Engineer: The target is a DUF3019 domain-containing protein from Marinagarivorans, with this sequence: MLSSYSYCDNTTVTLTIKPKVCVLSSAEELCQDELQISWHSNNTRNLCLYQKNEPVPLACWEKASEGSHNMALNTSTSLNFLLRESARNELLASETFEVIHDHKQYRRARRNAWAFF

The starting design is a 93-residue minibinder: SMSKEEIRRELERLMREFKRKAEEFEKNVKDEELKDEFDEFMVLFDLFLEADDPESYSPSLKKKMEKFAENKELRELYELAKKIIELRRKLAQ

A model of the two together, with the target as the first chain:
């Protein structure tokens, strides 16, 4: 049966962060924000949420299909968040809180979204 | 109330006007502090244009965008941006 051999299973977990971005003015040194992190899965999971390169998880869930974690941020650089399955430490999803400081560089590096109108 | 097609046409018209005015502003601006403010404003506009619901965005990001209502040099661009974001939101409903 085709369902027994699916190789698209890794798309069943979503990780969401809000907000996704901080824009620093030239006079500001740090983003200060309240971050909401949430995840959803179509199946129950045992998993933990990590900040990249930090060994202690921010939160863990057992036999859950969704979860959330709120945290205060004070950062001058972008941060990466990882959702890992507990048993095998498998990466299930990741998201980035992006810090934009060099506005001119940001504009040059991206297509203007409104250019398609 | 406007139809979805009417909203789309008006959005396209406003975006073209915004693009023209923003390009002219960028070409002519001489003050380095104002250039920096213009670049920041354009980043914020791009982010809010991509959002499905700007009211659900971070309060700090919304406050940064709203501060540009007080910028005399960018007021015309800000008012266009506000209309464009509003119409995009209506189109997404």
């Amino acid at each position: 049966m085709l369902s027994s051999y699916s190789y698209c299973d890794n798309t069943t977990v979503t990780l969401t962060i809000k907000p996704k971005v901080c824009v620093l003015s030239s006079a500001e040194e740090l983003c200060q924000d309240e971050l909401q992190i949430s995840w959803h899965s179509n199946n129950t999971r045992n998993l933990c949420l990590y900040q990249k390169n930090e060994p202690v998880p921010l939160a863990c869930w057992e036999k859950a299909s969704e979860g959330s974690h709120n945290m205060a941020l004070n950062t001058s650089t972008s941060l990466n968040f990882l959702l890992r399955e507990s048993a095998r430490n498998e990466l299930l999803a990741s998201e980035t809180f992006e810090v934009i400081h060099d506005h001119k560089q940001y504009r040059r590096a991206r297509r203007n979204a409104w250019a398609f109108f | 109330s406007m139809s979805k097609e009417e909203i789309r046409r008006e959005l396209e018209r406003l975006m073209r006007e915004f693009k023209r005015k923003a390009e002219e502003f960028e070409k002519n601006v001489k003050d380095e502090e104002l250039k920096d403010e213009f670049d920041e404003f354009m980043v914020l506009f791009d982010l809010f244009l991509e959002a499905d619901d700007p009211e659900s965005y971070s309060p700090s990001l919304k406050k940064k965008m709203e501060k540009f209502a007080e910028n005399k040099e960018l007021r015309e661009l800000y008012e266009l941006a506000k209309k464009i974001i509003e119409l995009r939101r209506k189109l997404a409903q």

How does it sit?

Analyst: Nothing here is measured: structures and binding outcomes are all computed. Binder helix 2 lies across the target, with V43, L44 and L47 on a patch formed by target V21, V23 and I100, and D39, D46 and E50 pairing with target R107 and R110. Helix 1 meets target W114 and F117, while helix 3 and the preceding loop reach target E28 and D33.

Engineer: The first step makes the swaps M15F and S58Y. Binder M15 rests against target W114 and F117, and S58 touches P19 and hydrogen-bonds to D33. What happens?

Analyst: Predicted affinity falls sharply, and no reliable placement emerges. Either ring could crowd its site, but the two effects can't be separated.

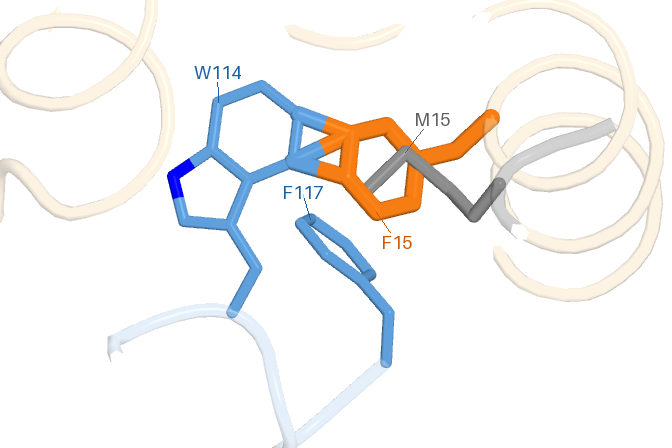
M15F beside target W114 and F117, with the old side chain gray, the new one orange and target residues blue. In every panel, a dashed line is a polar contact in that particular model; only those that persist from model to model count as bonds in the text.

Engineer: Next come F38V and K64R. F38 grazes target R107, while K64 lies against V23, hydrogen-bonds to its backbone and pairs with E28.

Analyst: There is a large fall in predicted affinity, with the binding position uncertain. Arginine keeps the charge but may fit differently, or shrinking F38 may loosen the binder's fold.

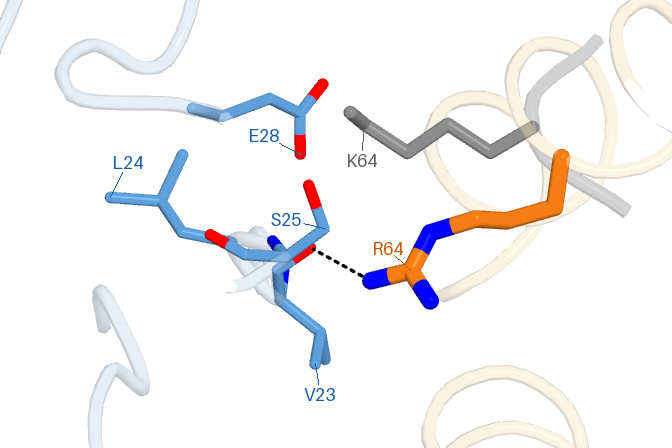
K64R with target V23, L24, S25 and E28.

Engineer: What about L47V alone? The leucine contacts target V21.

Analyst: Predicted affinity rises, making this the current lead. Valine still touches V21, while binder D46 gains a hydrogen bond and packing with target Y106, and E50 settles against R110. The shorter side chain probably lets helix 2 seat better.

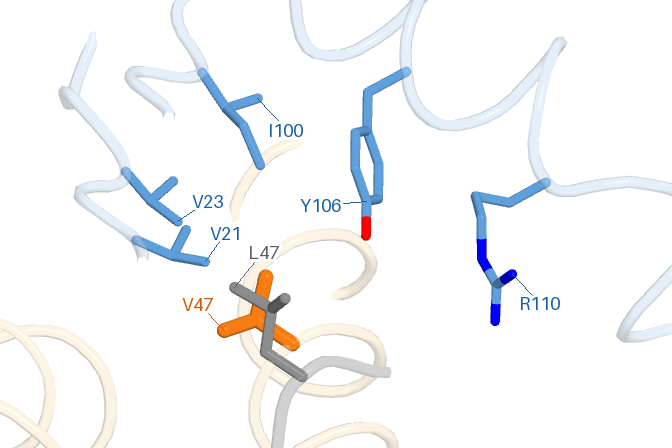
L47V with target V21, V23, I100, Y106 and R110.

Engineer: On that lead, V43F and K64L? V43 nestles among target V23, I100, H103, Y106 and R107. K64 bonds to the V23 backbone and E28.

Analyst: Predicted affinity falls steeply, leaving no trustworthy pose. Phenylalanine may overfill an enclosed site, and leucine cannot make either of the lysine's polar bonds.

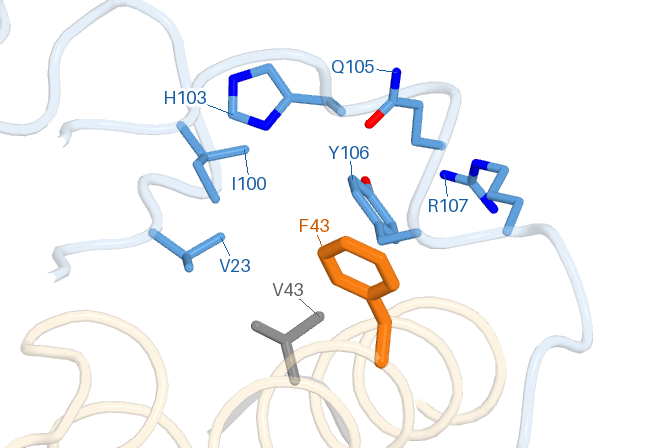
V43F among target V23, I100, H103, Y106 and R107.

Engineer: Then S58V and K67H. S58 has its contacts with target P19 and D33, and K67 only brushes S25.

Analyst: The result is a large fall in predicted affinity and an unresolved placement. Valine has no hydroxyl to offer D33, which may matter, though K67H could contribute.

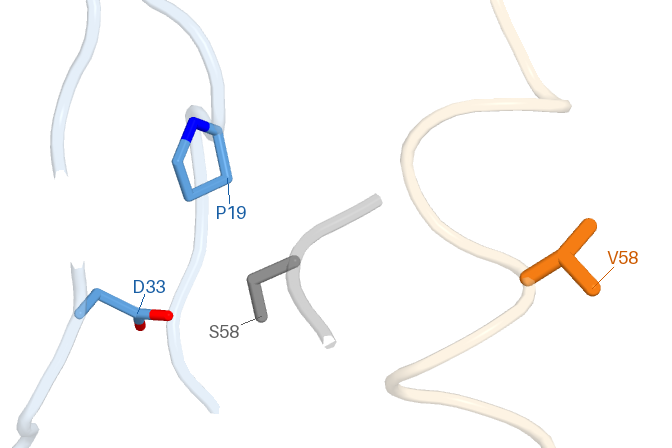
S58V laid onto the earlier design's pose, near target P19 and D33.

Engineer: How do M42A and L61Y fare? M42 leans on target R107, and L61 on V23.

Analyst: Predicted affinity falls. Alanine touches R107 and W114, but tyrosine only skims V21 and V23. Binder M15 and A22 gain contacts, while S60 loses its bond to target D33 and D46 its packing against Y106. Leucine may simply fit the V23 surface better.

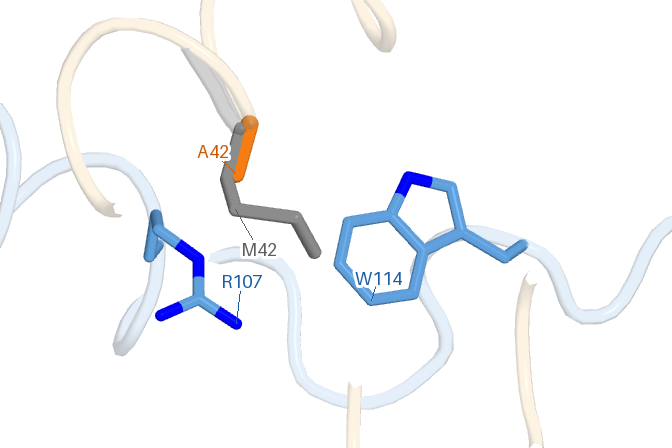
M42A beside target R107 and W114.

Engineer: Now R16Y and D46N. R16 hardly reaches target F117. D46 hydrogen-bonds to Y106 and W114 and forms a salt bridge with R110.

Analyst: Predicted affinity falls a long way, and the complex becomes uncertain. Asparagine is similar in size but uncharged, so losing the salt bridge is a plausible cause, though it isn't isolated.

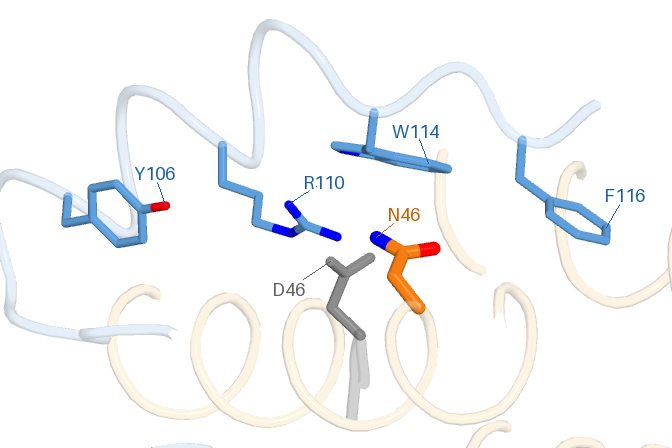
D46N with target Y106, R110, W114 and F116.

Engineer: And E40R with S60I? E40 lies against target S25 and H103, and S60 hydrogen-bonds to D33.

Analyst: Predicted affinity again falls heavily, without a dependable pose. Arginine brings positive charge toward an already basic target helix, and isoleucine puts a greasy group near acidic residues. Either might be costly.

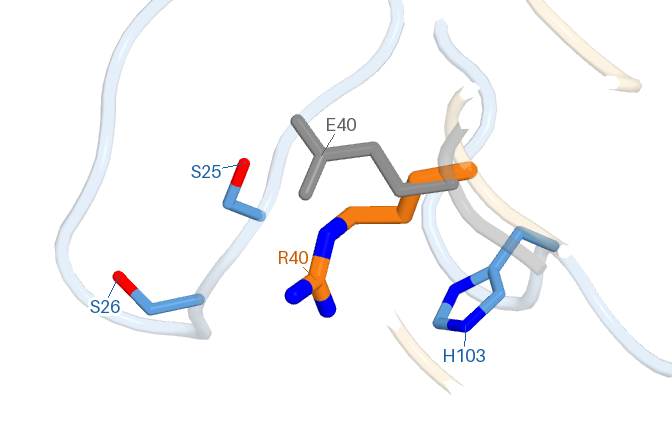
E40R near target S25, S26 and H103.

Engineer: This step pairs V43N, in that enclosed site by target V23 and I100, with S56E, where the serine touches K18.

Analyst: The pair brings a steep fall in predicted affinity and no clear binding position. Burying a polar amide among hydrophobic side chains is probably unfavorable, but S56E may share responsibility.

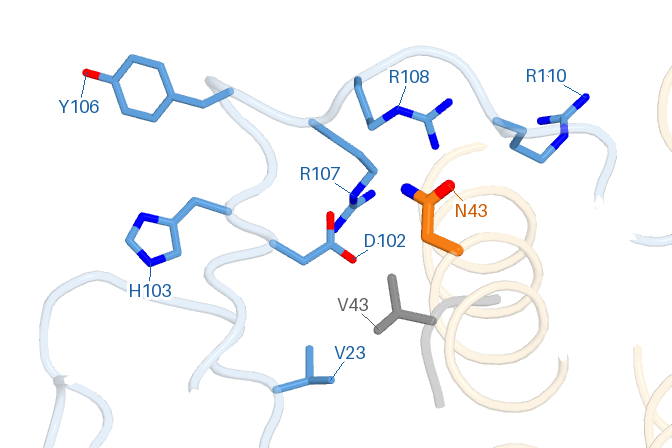
V43N with target V23, H103, Y106, R107 and R110.

Engineer: What of D53E and S60R? D53 is only just in reach of target K18, and S60 bonds to D33.

Analyst: Predicted affinity rises, and both swaps enter the current lead. R60 forms a salt bridge with target E28, while E53 has no lasting contact. Elsewhere, binder L11 reaches F117, E40 bonds to S25 and Y57 meets K18, though V43 leaves R107. The new charge pair is the likeliest explanation, without being isolated.

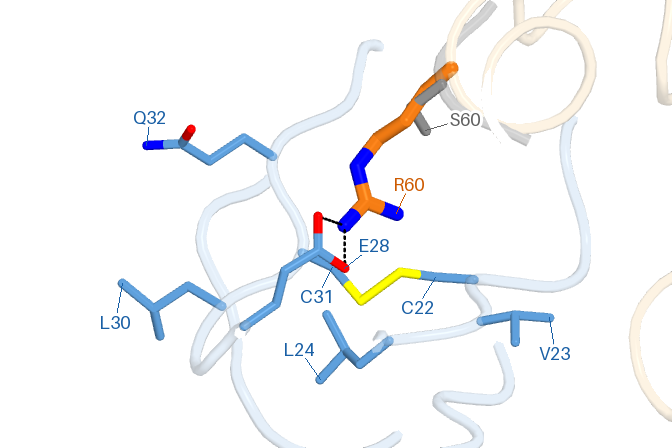
S60R with target V23, L24, E28 and Q32.

Engineer: Next is E26I by itself. The glutamate forms a salt bridge with target R107.

Analyst: Predicted affinity falls. Isoleucine finds no stable partner. Although V43 regains R107, binder L11 and M15 lose F117, and K19 loses its bond to the W114 backbone. The salt bridge seems to help hold helix 1 in place.

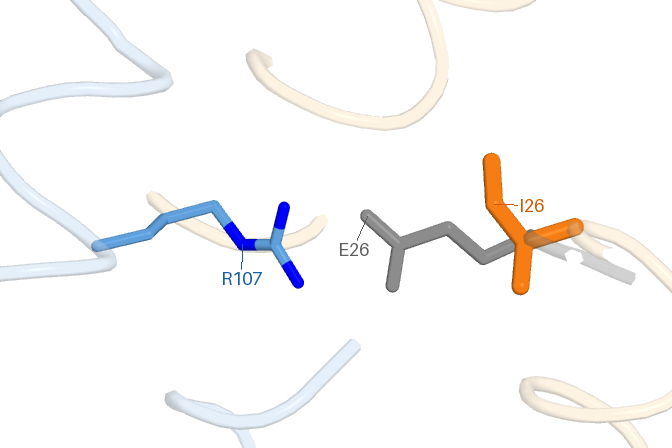
E26I opposite target R107.

Engineer: Then E12R and E40F. E12 has no consistent target contact. E40 touches S25 and H103 and hydrogen-bonds to S25.

Analyst: With these, predicted affinity rises, and they join the current lead. R12 lies against target F117, and F40 spreads over V23, L24, S25 and H103. The binder loop adds an E55 contact with K18 and a backbone bond from S56 to K20, while Y57 leaves K18 and K64 loses a bond to S25. Wider hydrophobic coverage may outweigh the lost hydrogen bonds, but either swap could be responsible.

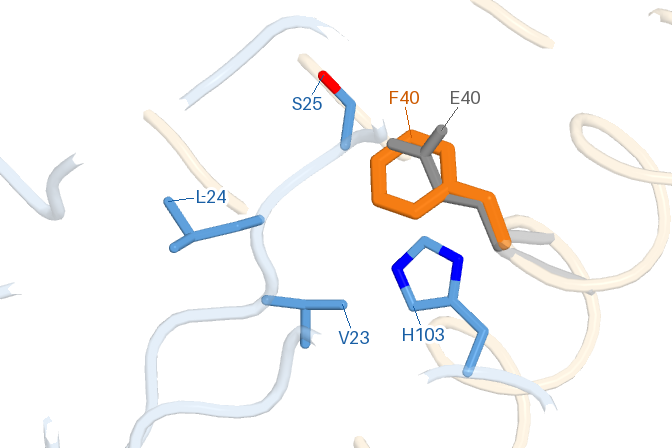
E40F with target V23, L24, S25 and H103.

Engineer: How about E50T and E53D? E50 rests on target R110 in a salt bridge, and E53 has no regular partner.

Analyst: Predicted affinity holds about level, so the current lead stays. T50 hydrogen-bonds to R110, D53 pairs with K18, and binder R88 reaches F117. The gains may offset a weaker link to R110.

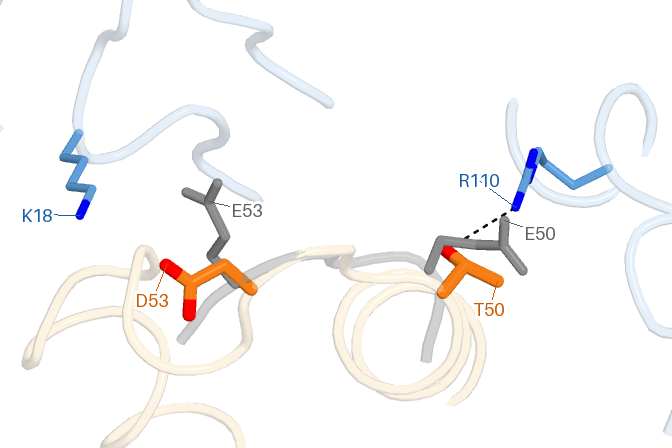
E50T and E53D with target R110 and K18.

Engineer: Now K19M and L61I. K19 lies along target W114 and bonds to its backbone, and L61 contacts V23.

Analyst: Here predicted affinity falls. Methionine keeps the W114 packing without the hydrogen bond, and isoleucine touches C22 instead of V23. This step alone can't say which matters.

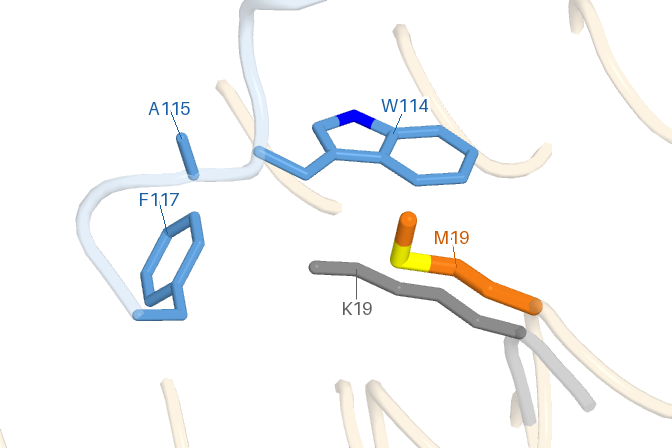
K19M with target W114, A115 and F117.

Engineer: And L61I alone, replacing that same leucine against target V23?

Analyst: Predicted affinity falls here too. Isoleucine meets V21 and C22 but loses V23. As tyrosine also made poor contact there, leucine's shape seems to matter more than hydrophobicity alone.

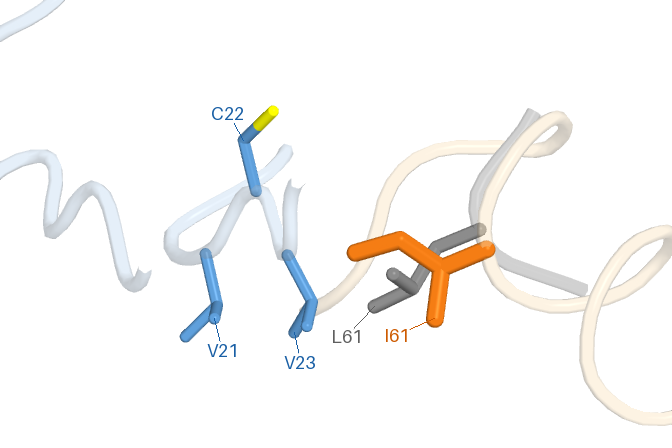
L61I with target V21, C22 and V23.

Engineer: What about D36K with E53D? D36 lightly touches target H103 and K104, and E53 remains unpartnered.

Analyst: That gives a fall in predicted affinity. D53 pairs with K18 again, but K36 has no firm contact. Binder V43 and D46 gain some packing, while D39 loses its salt bridge to K104 and K19 its bond to W114. I suspect the added positive charge near target K104, since E53D also appeared in a neutral step.

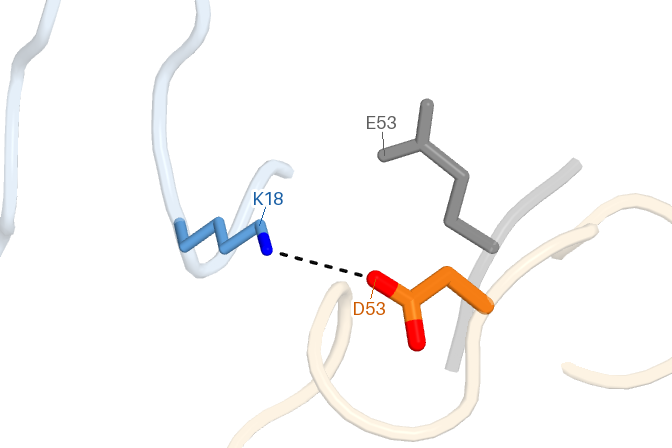
E53D beside target K18.

Engineer: Then K19M with A92S. K19 has its packing and backbone bond at target W114, and A92 makes no steady contact.

Analyst: Predicted affinity is essentially unchanged, and the current lead stands. M19 still lies against W114, and S92 gains no partner. The lysine's hydrogen bond appears dispensable, which points to L61I in their earlier pairing.

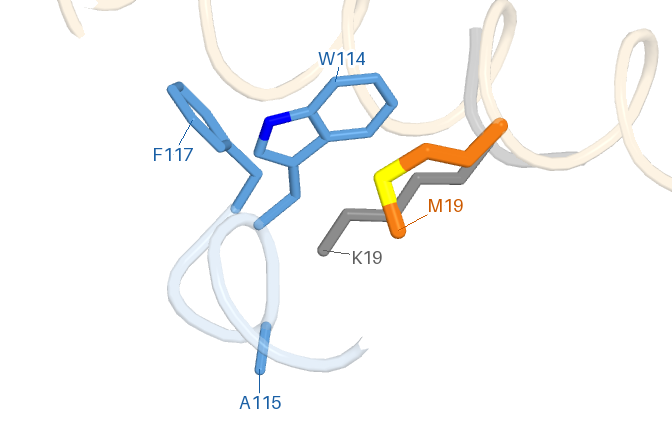
K19M near target W114, A115 and F117.

Engineer: And D39Y with V43S? D39 forms salt bridges with target K104 and R107. V43 sits among V23, I100, H103 and Y106.

Analyst: Predicted affinity falls sharply. Tyrosine touches H103 but gives up the salt bridges, and serine only grazes V23 and Y106. Binder K19 and D46 also lose their bonds to W114 and Y106, respectively. Lost charge pairing and an underfilled site probably both contribute.

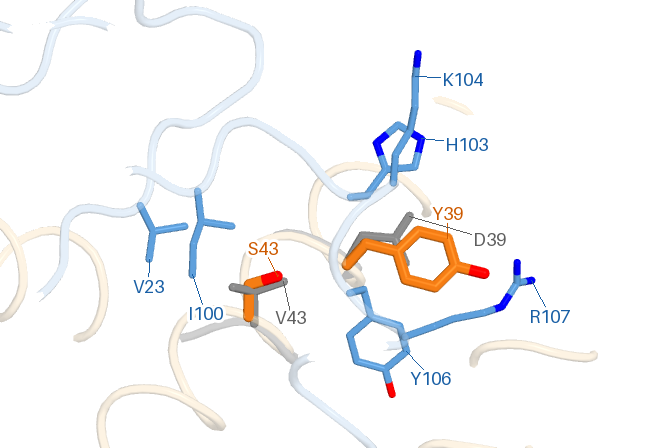
V43S and D39Y with target V23, I100, H103, K104, Y106 and R107.

Engineer: Which design comes out best overall?

Analyst: The one carrying E12R, E40F, L47V, D53E and S60R. Its predicted affinity is far above the start's, and its modelled interface is confident: SMSKEEIRRELRRLMREFKRKAEEFEKNVKDEELKDEFDFFMVLFDVFLEADEPESYSPRLKKKMEKFAENKELRELYELAKKIIELRRKLAQ

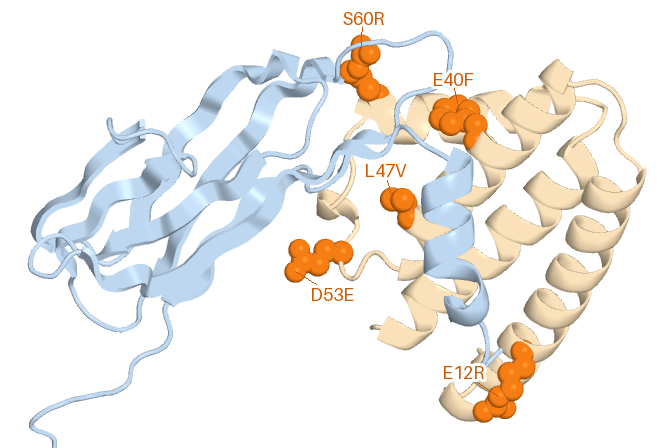
The whole final complex, with the target pale blue, the binder pale orange and side chains that differ from the start as orange spheres.

Engineer: So what does this target want from a binder?

Analyst: The predictions favor well-fitted hydrophobic side chains over target V21, V23 and I100: valines at binder 43 and 47, leucines at 44 and 61, and probably phenylalanine at 40. Binder M15, F18, F45 and L49 cover target W114, and L11, R12 and M15 meet F117.

Around that core, they favor complementary charges. Acidic binder residues at 26, 39 and 46 face target K104, R107 and R110, while R60 and K64 pair with E28, and S58 offers a hydroxyl to D33. Binder positions 19 and 50 appear more forgiving.

The clearest predicted losses to avoid are isoleucine at 26 or 61, each tried alone. Bulky or polar residues at 43, removing the charge at 39 or 46, replacing S58 or K64, and positive charge at 36 or 40 also look unfavorable, though that evidence comes only from paired swaps.